The starting design is a 120-residue nanobody that sits with its CDR loops against a helical face of a bacterial DUF3223 domain-containing protein and its framework against the neighbouring loops. Every structure and binding outcome here comes from computation rather than experiment.

Target sequence: MPAKPVEIGSLSFARKGDANDFFRDMLYKYELGDKVTSKDAEILTHLMHMHPEATEKIGPGIESFSVRTADYGTRCFWVNRVDGTTEKFSFRACY

Starting nanobody sequence: EVQLVESGGGLVQPGGSLRLSCTTSTSLSSIKLMGWYRQAPGKQRELVASIFRSGEIFYADSMKGRFTISRDNARNTVFLEMNNLTTEDTAVYYCNAFLRGGDDRFGYYWGQGTQVTVSS

Predicted structure:
Amino acid sequence: MPAKPVEIGSLSFARKGDANDFFRDMLYKYELGDKVTSKDAEILTHLMHMHPEATEKIGPGIESFSVRTADYGTRCFWVNRVDGTTEKFSFRACY
Amino acid sequence: EVQLVESGGGLVQPGGSLRLSCTTSTSLSSIKLMGWYRQAPGKQRELVASIFRSGEIFYADSMKGRFTISRDNARNTVFLEMNNLTTEDTAVYYCNAFLRGGDDRFGYYWGQGTQVTVSS
Repeated sequence: MPAKPVEIGSLSFARKGDANDFFRDMLYKYELGDKVTSKDAEILTHLMHMHPEATEKIGPGIESFSVRTADYGTRCFWVNRVDGTTEKFSFRACY
Repeated sequence: EVQLVESGGGLVQPGGSLRLSCTTSTSLSSIKLMGWYRQAPGKQRELVASIFRSGEIFYADSMKGRFTISRDNARNTVFLEMNNLTTEDTAVYYCNAFLRGGDDRFGYYWGQGTQVTVSS
């Protein structure tokens, strides 16, 4: 089965592996607890809308994104919501 | 700072229609994402629909087929057309915008909301 391209807003990747590398690199340029820059937040906002549970993850609205640990200490993106709640999401799940 | 002003809310009977408007104080071409959210009494605010600057559109699953988001760049206005309304659609509807600011890391902005009441 040929690899399917991944389109995320204006970004285009020939295959999932390329998108995985891109978001892994984004994830690891931050320190734990950092808020994501506004440039990366634009990309992550688009990505979040592609998540199969987008409505639940977004909740009452996005305020910002952070990089934090998830289960078993793995590094993960987190959405910070307007009501002060937070939720992790996997970039791999979005494409 | 971007200002968002919603209008078009009101009282309608079940089965009725309304068109909400959100006018922005800046050009829509500078806004990366516009969206509509709603908050029913005693409920958490929830996403209804989003439109990206590219024109790509997202609808929450429960809204698909009844609600339409659109925009008019010349008037700096985003619309939400709501059809076949039920009492469950009674809520305050909020407009939301995302801009990438200059030195500001993050720029999500919200309007004041417009009340939609569906009642017989």

Numbering is sequential along each chain, with no antibody scheme applied. The binder's Ser50, Phe52, Glu56 and Phe58 in CDR2 gather around target His46 and His49, while Lys32 in CDR1 forms a salt bridge with target Glu42. In CDR3, Phe98, Phe106 and Tyr108 cover target Ala41, Glu42, Thr45, Ile62 and Glu63. Framework residues Tyr37, Gln44, Arg45 and Trp110 meet target Ile58, Pro60, Gly61, Val82 and Asp83. Each trial edits the best binder so far, called the parent, and is compared with it.

What does F52T do to the predicted strength of the complex? It weakens it greatly. Phe52 in CDR2 lies against target His46 and His49, and with threonine there the binder cannot be placed reliably. A small polar side chain probably cannot replace the broad ring face that the histidines rest on.

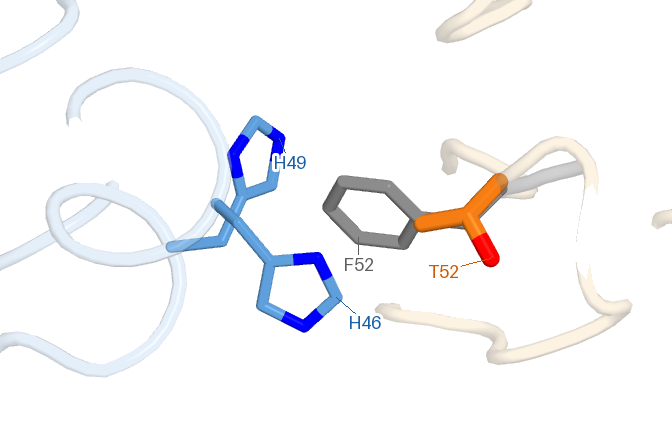
F52T laid onto the parent's pose near target His46 and His49, with the old side chain gray, the new one orange and target residues blue. These views use one predicted model apiece and draw its polar contacts as dashes; the text follows the consensus of the predictions, so the two can differ.

Does Y108F make this nanobody a weaker binder? No, predicted binding is about unchanged, and the parent stays. Removing the hydroxyl from this CDR3 residue costs a hydrogen bond to target Thr45, but the ring still rests on Ile62 and Glu63. The ring seems to matter more than the hydroxyl.

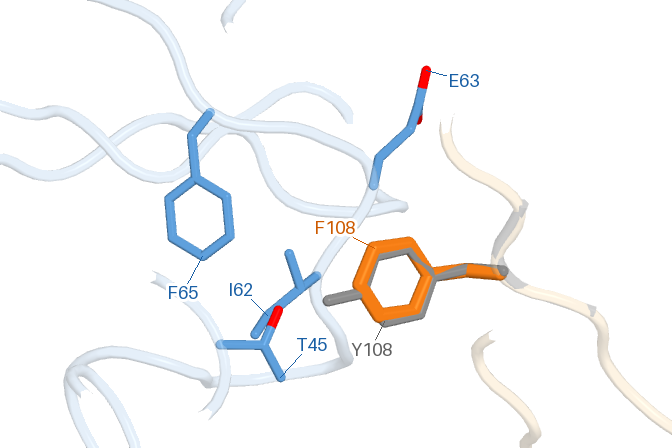
Y108F beside target Thr45, Ile62, Glu63 and Phe65.

Is binding preserved in the variant with R100S and Y108E? No, it is predicted to be reduced. In CDR3, Ser100 gains a hydrogen bond to target Glu42, which Arg100 only grazes, but Glu108 gives up the tyrosine's hold on target Thr45, Ile62 and Glu63. Binder Glu56, Phe98 and Trp110 also lose contacts. A carboxylate near target Glu63 may be unwelcome, though neither edit is isolated.

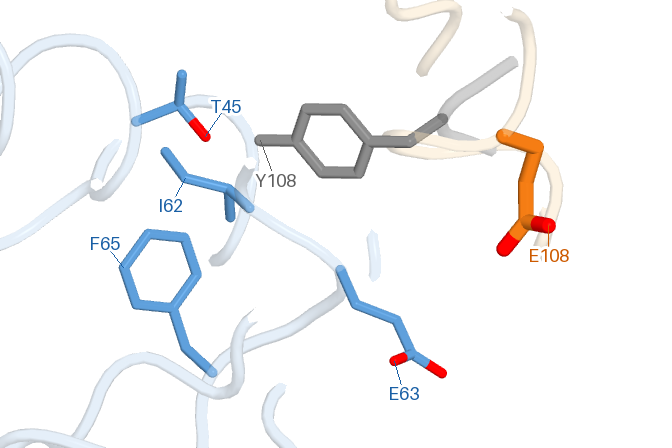
Y108E beside target Thr45, Ile62, Glu63 and Phe65.

Would the nanobody bind better or worse after R105D? Better, by prediction, and the edit is carried forward. Neither arginine nor aspartate at this CDR3 position makes a lasting target contact, so direct contacts do not explain the gain. The charge reversal might alter the loop's shape or its longer-range electrostatics.

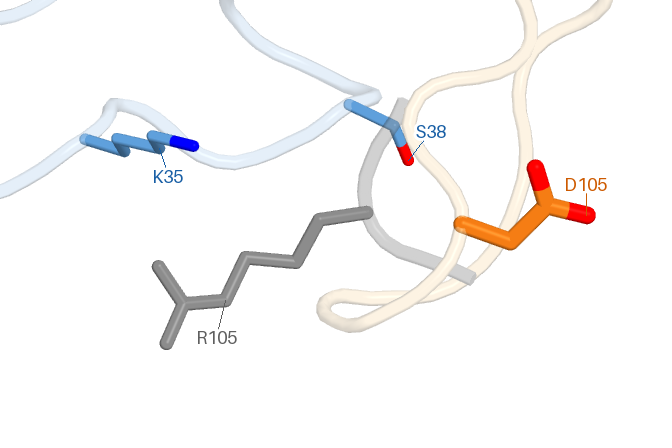
R105D with target Lys35 and Ser38.

With S50N and Y108M, does the binder become less sticky toward the target? Yes, it is modelled as less sticky. Asn50 in CDR2 keeps the serine's hydrogen bond to target His49, whereas Met108 loses the bond to Thr45 and only brushes Ile62 and Glu63. New contacts from binder Leu47, Asp103 and Phe106 do not compensate. The missing ring is a plausible cause, but Asn50 may contribute.

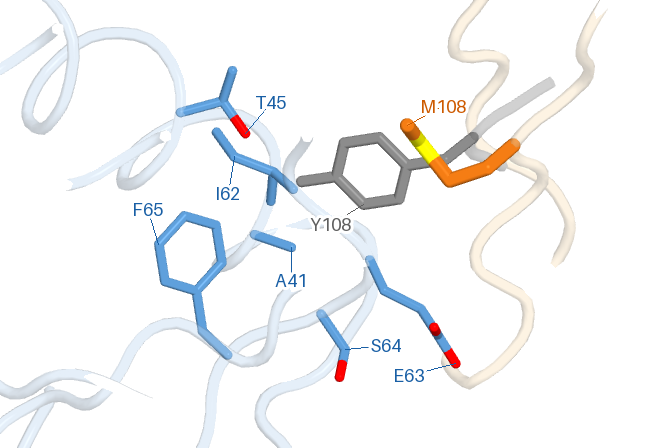
Y108M among target Ala41, Thr45, Ile62, Glu63, Ser64 and Phe65.

Is Y108V positive, negative or null for affinity? Negative, according to the prediction. Valine makes no hydrogen bond to target Thr45 and scarcely reaches Ile62 and Glu63. It appears too short to span the space between the target's helix and strand as tyrosine does.

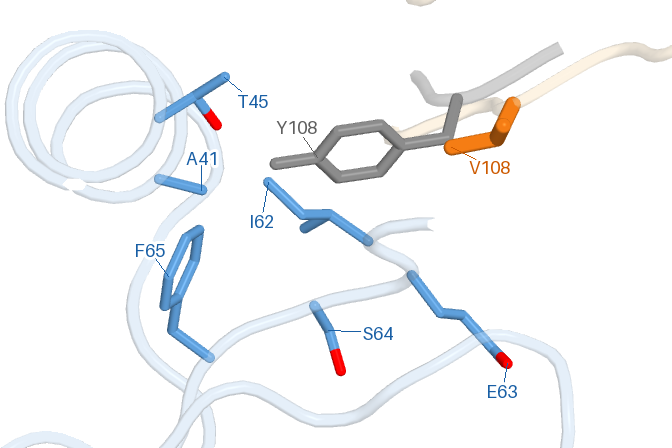
Y108V among target Ala41, Thr45, Ile62, Glu63, Ser64 and Phe65.

What does Y108L do to the strength of the complex? It weakens the modelled complex greatly. Leucine trades the tyrosine's contacts for glancing ones with target Ile62 and Val82. Binder Arg100 also comes away from target Ser38 and Lys39, although Phe106 gains contact with target Ala41. Hydrophobicity alone seems insufficient at position 108, where a flat ring fits better.

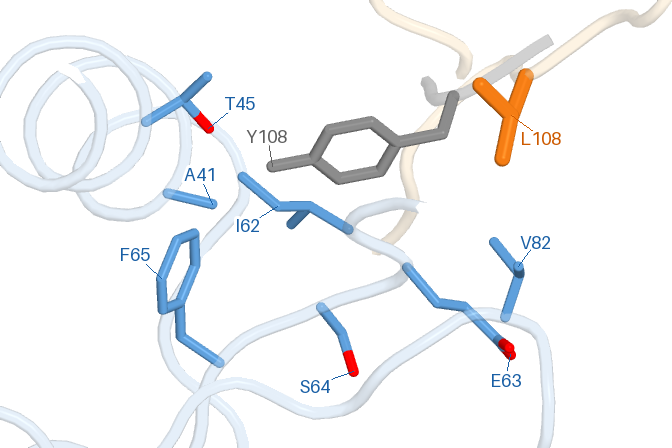
Y108L among target Ala41, Thr45, Ile62, Glu63, Ser64, Phe65 and Val82.

Does L33T make this nanobody a weaker binder? Yes, it is predicted to be much weaker. Leu33 in CDR1 only skims target Thr45 and His49, and threonine skims Thr45 alone. Such light contacts hardly explain so large a loss, so leucine may help support the binder's own loops.

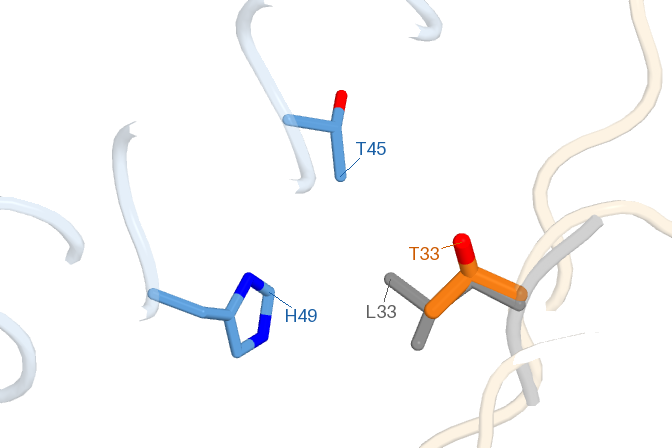
L33T near target Thr45 and His49.

Is binding preserved with E56S and Y108F together? No, computed binding is reduced. Ser56 in CDR2 loses the glutamate's hydrogen bond to target His46, and Phe108 stays against target Ile62 and Glu63 without the bond to Thr45. The neutral result for Y108F alone points toward Ser56, but that comparison comes from a different parent.

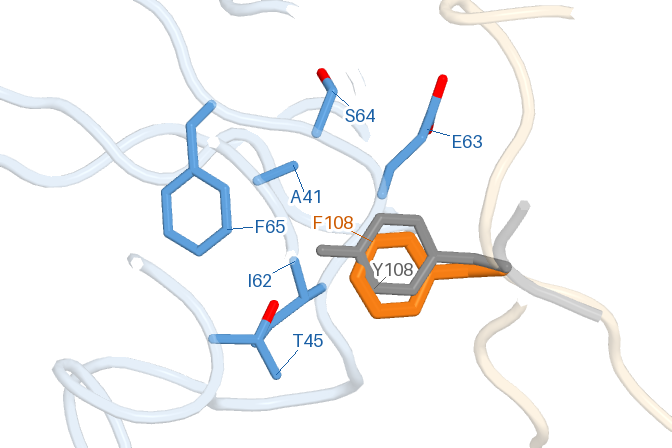
Y108F among target Ala41, Thr45, Ile62, Glu63, Ser64 and Phe65.

Would the nanobody bind better or worse after F58L and Y108F? Worse, the prediction suggests. Leu58 in CDR2 keeps contact with target His49 but exchanges Ala54 for Thr55, and Phe108 holds only target Ile62. Leucine may cover the histidine less well than a ring does, although the effects of the two edits cannot be separated.

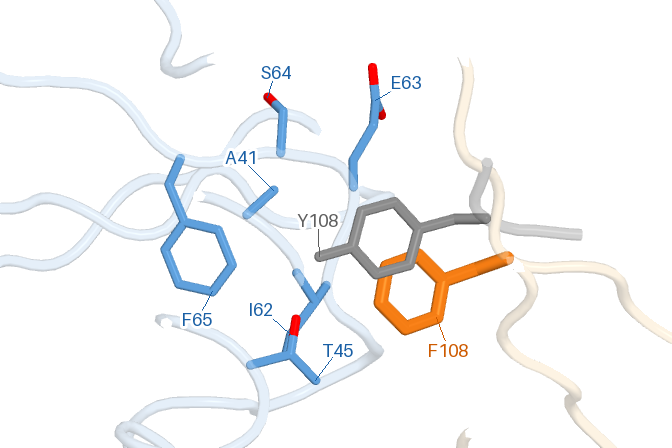
Y108F with target Ala41, Thr45, Ile62, Glu63, Ser64 and Phe65.

With S50Y, does the binder become less sticky toward the target? Yes, it is expected to be far less sticky. Ser50 forms a hydrogen bond with target His49, while the tyrosine variant has no dependable bound arrangement. Serine and asparagine both make that bond, which suggests a site with room for a compact polar group but not a bulky ring.

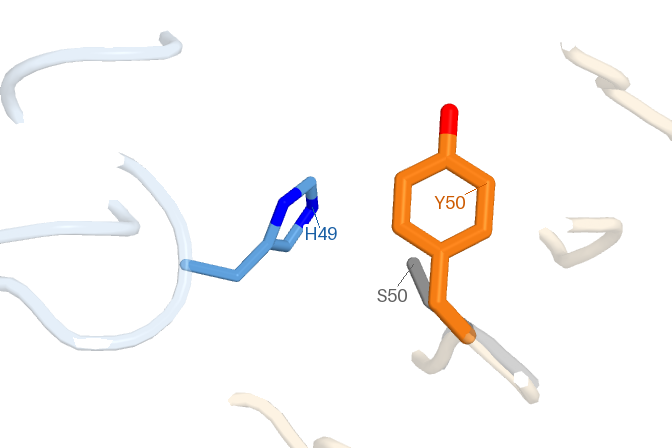
S50Y beside target His49.

Are F52A and F106Y together positive, negative or null for affinity? Strongly negative, as computed. In the parent, Phe52 leans on target His46 and His49, and Phe106 in CDR3 on target Ser38. The variant's placement is too uncertain to read contacts from. This echoes the loss of the Phe52 ring in F52T, though a cost from Tyr106 cannot be excluded.

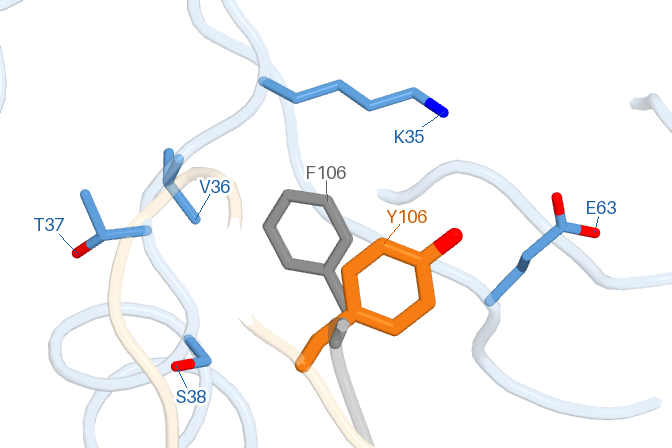
F106Y laid onto the parent's pose near target Lys35, Val36, Thr37, Ser38 and Glu63.

What do E56L and F58Y do to the strength of the complex? They are predicted to weaken it greatly. Tyr58 keeps the ring's contacts with target His49 and Ala54 and adds hydrogen bonds to the side chain and backbone of Thr55. However, Leu56 loses the bond to target His46, and binder Arg100 loses its contact with target Lys39 and its salt bridge with Glu42. Whichever edit is responsible, added hydrogen bonds do not guarantee a gain.

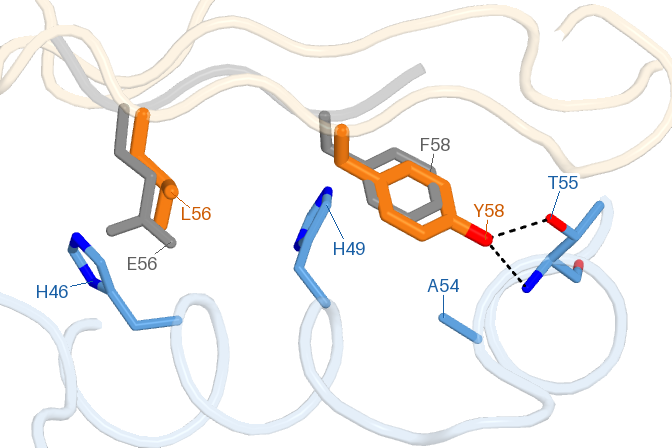
F58Y and E56L near target His46, His49, Ala54 and Thr55.

Do R100I and D103Y make this nanobody a weaker binder? No, it is predicted to be stronger, and both CDR3 edits are carried forward. Ile100 gives up the arginine's salt bridge with target Glu42 and its contact with Lys39, and nestles against Ser38 and Glu42. Binder Phe106 gains contact with target Ala41, while position 103 has no lasting contact before or after. Compact nonpolar packing may serve better here than a flexible charged side chain, but this trial cannot divide the credit.

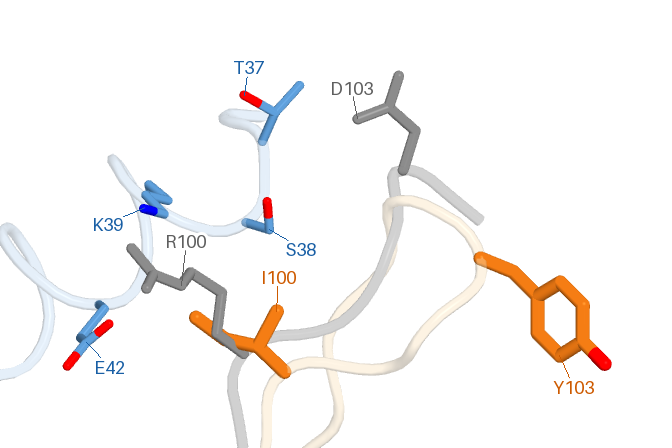
R100I and D103Y near target Thr37, Ser38, Lys39 and Glu42.

Is binding preserved in the I100R variant? No, modelled binding is reduced. The restored arginine finds no stable contact in place of the isoleucine's with target Ser38 and Glu42. Binder Phe106 leaves target Ala41, although Asp105 gains a hydrogen bond to target Ser38. Because Tyr103 stays, this reversal shows that Ile100 itself helps in this setting.

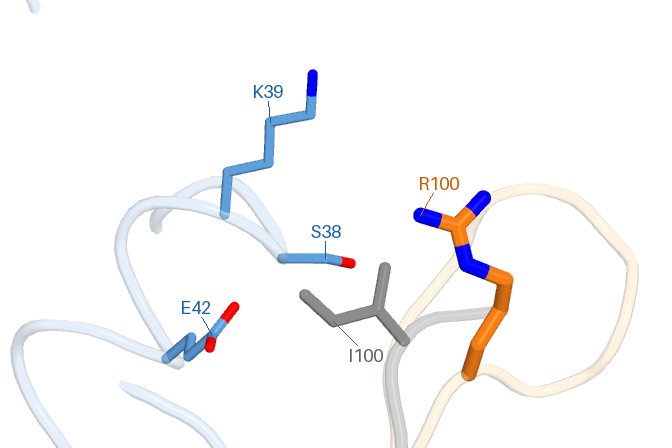
I100R near target Ser38, Lys39 and Glu42.

Would the nanobody bind better or worse after K32Y? Worse, by prediction. Like Lys32 in CDR1, tyrosine lies against target Glu42, and it adds packing and a hydrogen bond with His46, so the contacts do not explain the loss. A positive charge near that glutamate may be useful, even though Lys32 shows no salt bridge in this parent.

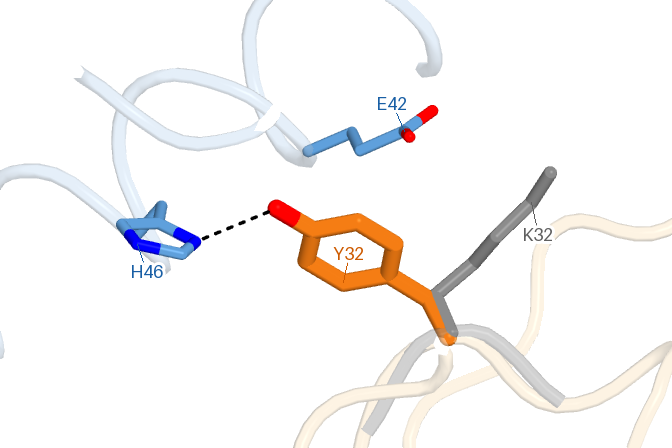
K32Y near target Glu42 and His46.

With E56T and I100A, does the binder become less sticky toward the target? Yes, it is computed to be far less sticky. Thr56 loses the hydrogen bond to target His46, and Ala100 leaves target Ser38 and hardly reaches Glu42. Binder Phe58 also loses contact with target Thr55. Shortening both side chains probably loosens two separate patches, in unknown proportions.

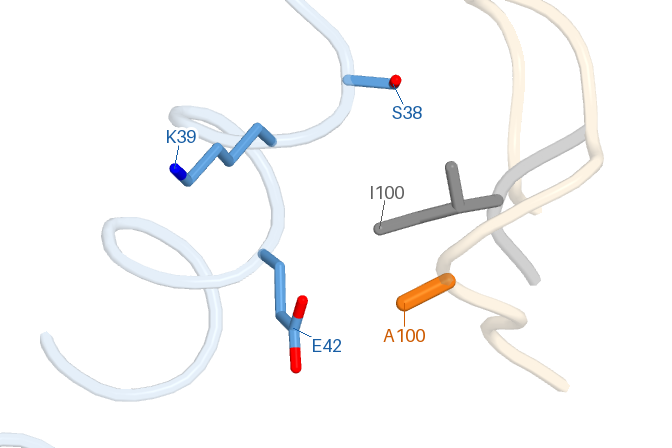
I100A near target Ser38, Lys39 and Glu42.

On the current parent, is Y108F positive, negative or null for affinity? Positive, according to the prediction, and the edit is carried forward. Phenylalanine replaces the hydrogen bond to target Thr45 with packing against it and keeps Ile62 and Glu63. The backbone of binder Gly102 gains a hydrogen bond to target Ser38. The same edit is neutral on the starting design, so its benefit seems to depend on the other CDR3 edits.

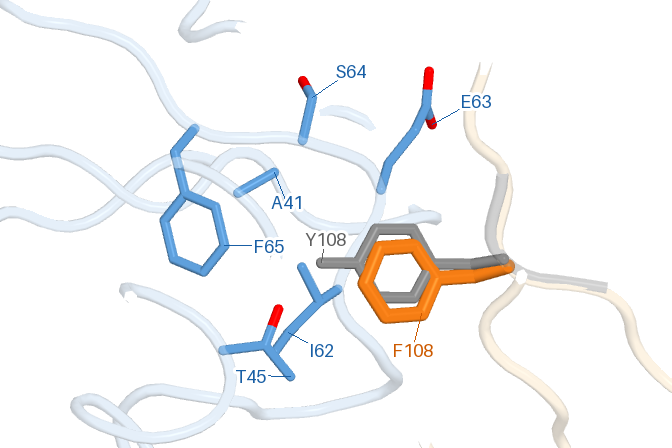
Y108F among target Ala41, Thr45, Ile62, Glu63, Ser64 and Phe65.

What does E56D do to the strength of the complex? Nothing notable is predicted, and the parent stays. The shorter aspartate loses the hydrogen bond to target His46 at no clear cost. Serine, leucine and threonine also lose it, and they appear only in poorer variants. Negative charge may therefore matter more than the bond, though each of those variants carries a second edit.

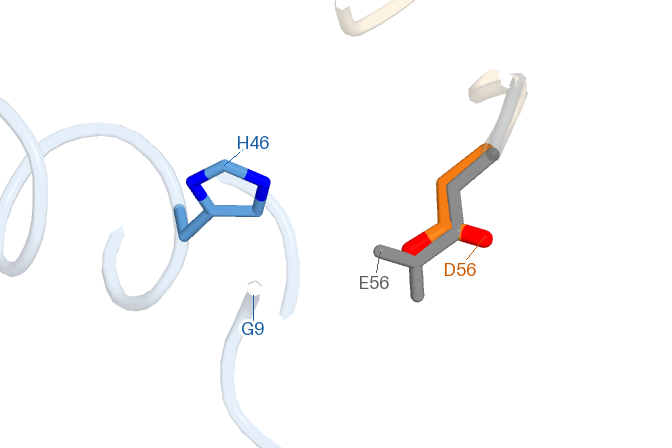
E56D near target Gly9 and His46.

The best design overall carries R100I, D103Y, R105D and Y108F, all in CDR3. It is predicted to bind far better than the start, with a confidently modelled interface.

Final sequence: EVQLVESGGGLVQPGGSLRLSCTTSTSLSSIKLMGWYRQAPGKQRELVASIFRSGEIFYADSMKGRFTISRDNARNTVFLEMNNLTTEDTAVYYCNAFLIGGYDDFGFYWGQGTQVTVSS

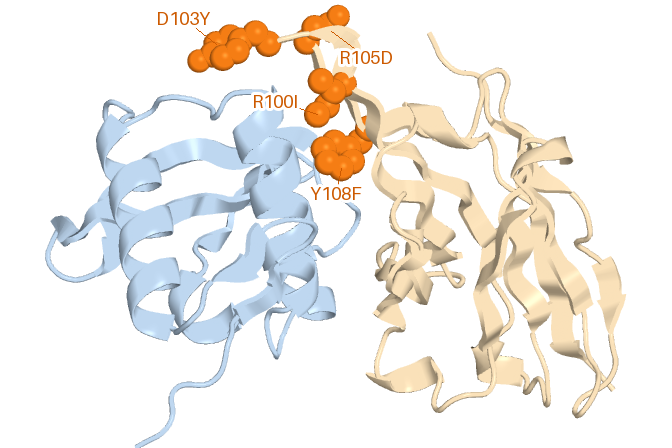
The whole final complex, with the target pale blue, the binder pale orange and the side chains that differ from the start as orange spheres.

Against this target, the predictions favor aromatic rings at the main packing sites: binder Phe52 on target His46 and His49, Phe58 on target His49, Ala54 and Thr55, and Phe108 on target Thr45, Ile62 and Glu63. Around these they favor a small polar residue at binder position 50, leucine at 33, lysine at 32 beside target Glu42, and probably an acidic residue at 56.

In CDR3 they favor isoleucine at 100 and aspartate over arginine at 105. In the final loop, the backbones of Gly102, Tyr103 and Asp105 form hydrogen bonds with target Ser38, while Phe98 and Phe106 cover the surface around target Ala41. Framework Tyr37, Gln44, Arg45 and Trp110 hold the target loops around Pro60 and Val82, although no trial tests them.

The predictions argue against removing the ring at 52 or 108, placing tyrosine at 50 or 32, and putting threonine at 33. Less certainly, because the evidence comes from paired edits, they also argue against neutral residues at 56, leucine at 58 and very small side chains at 100.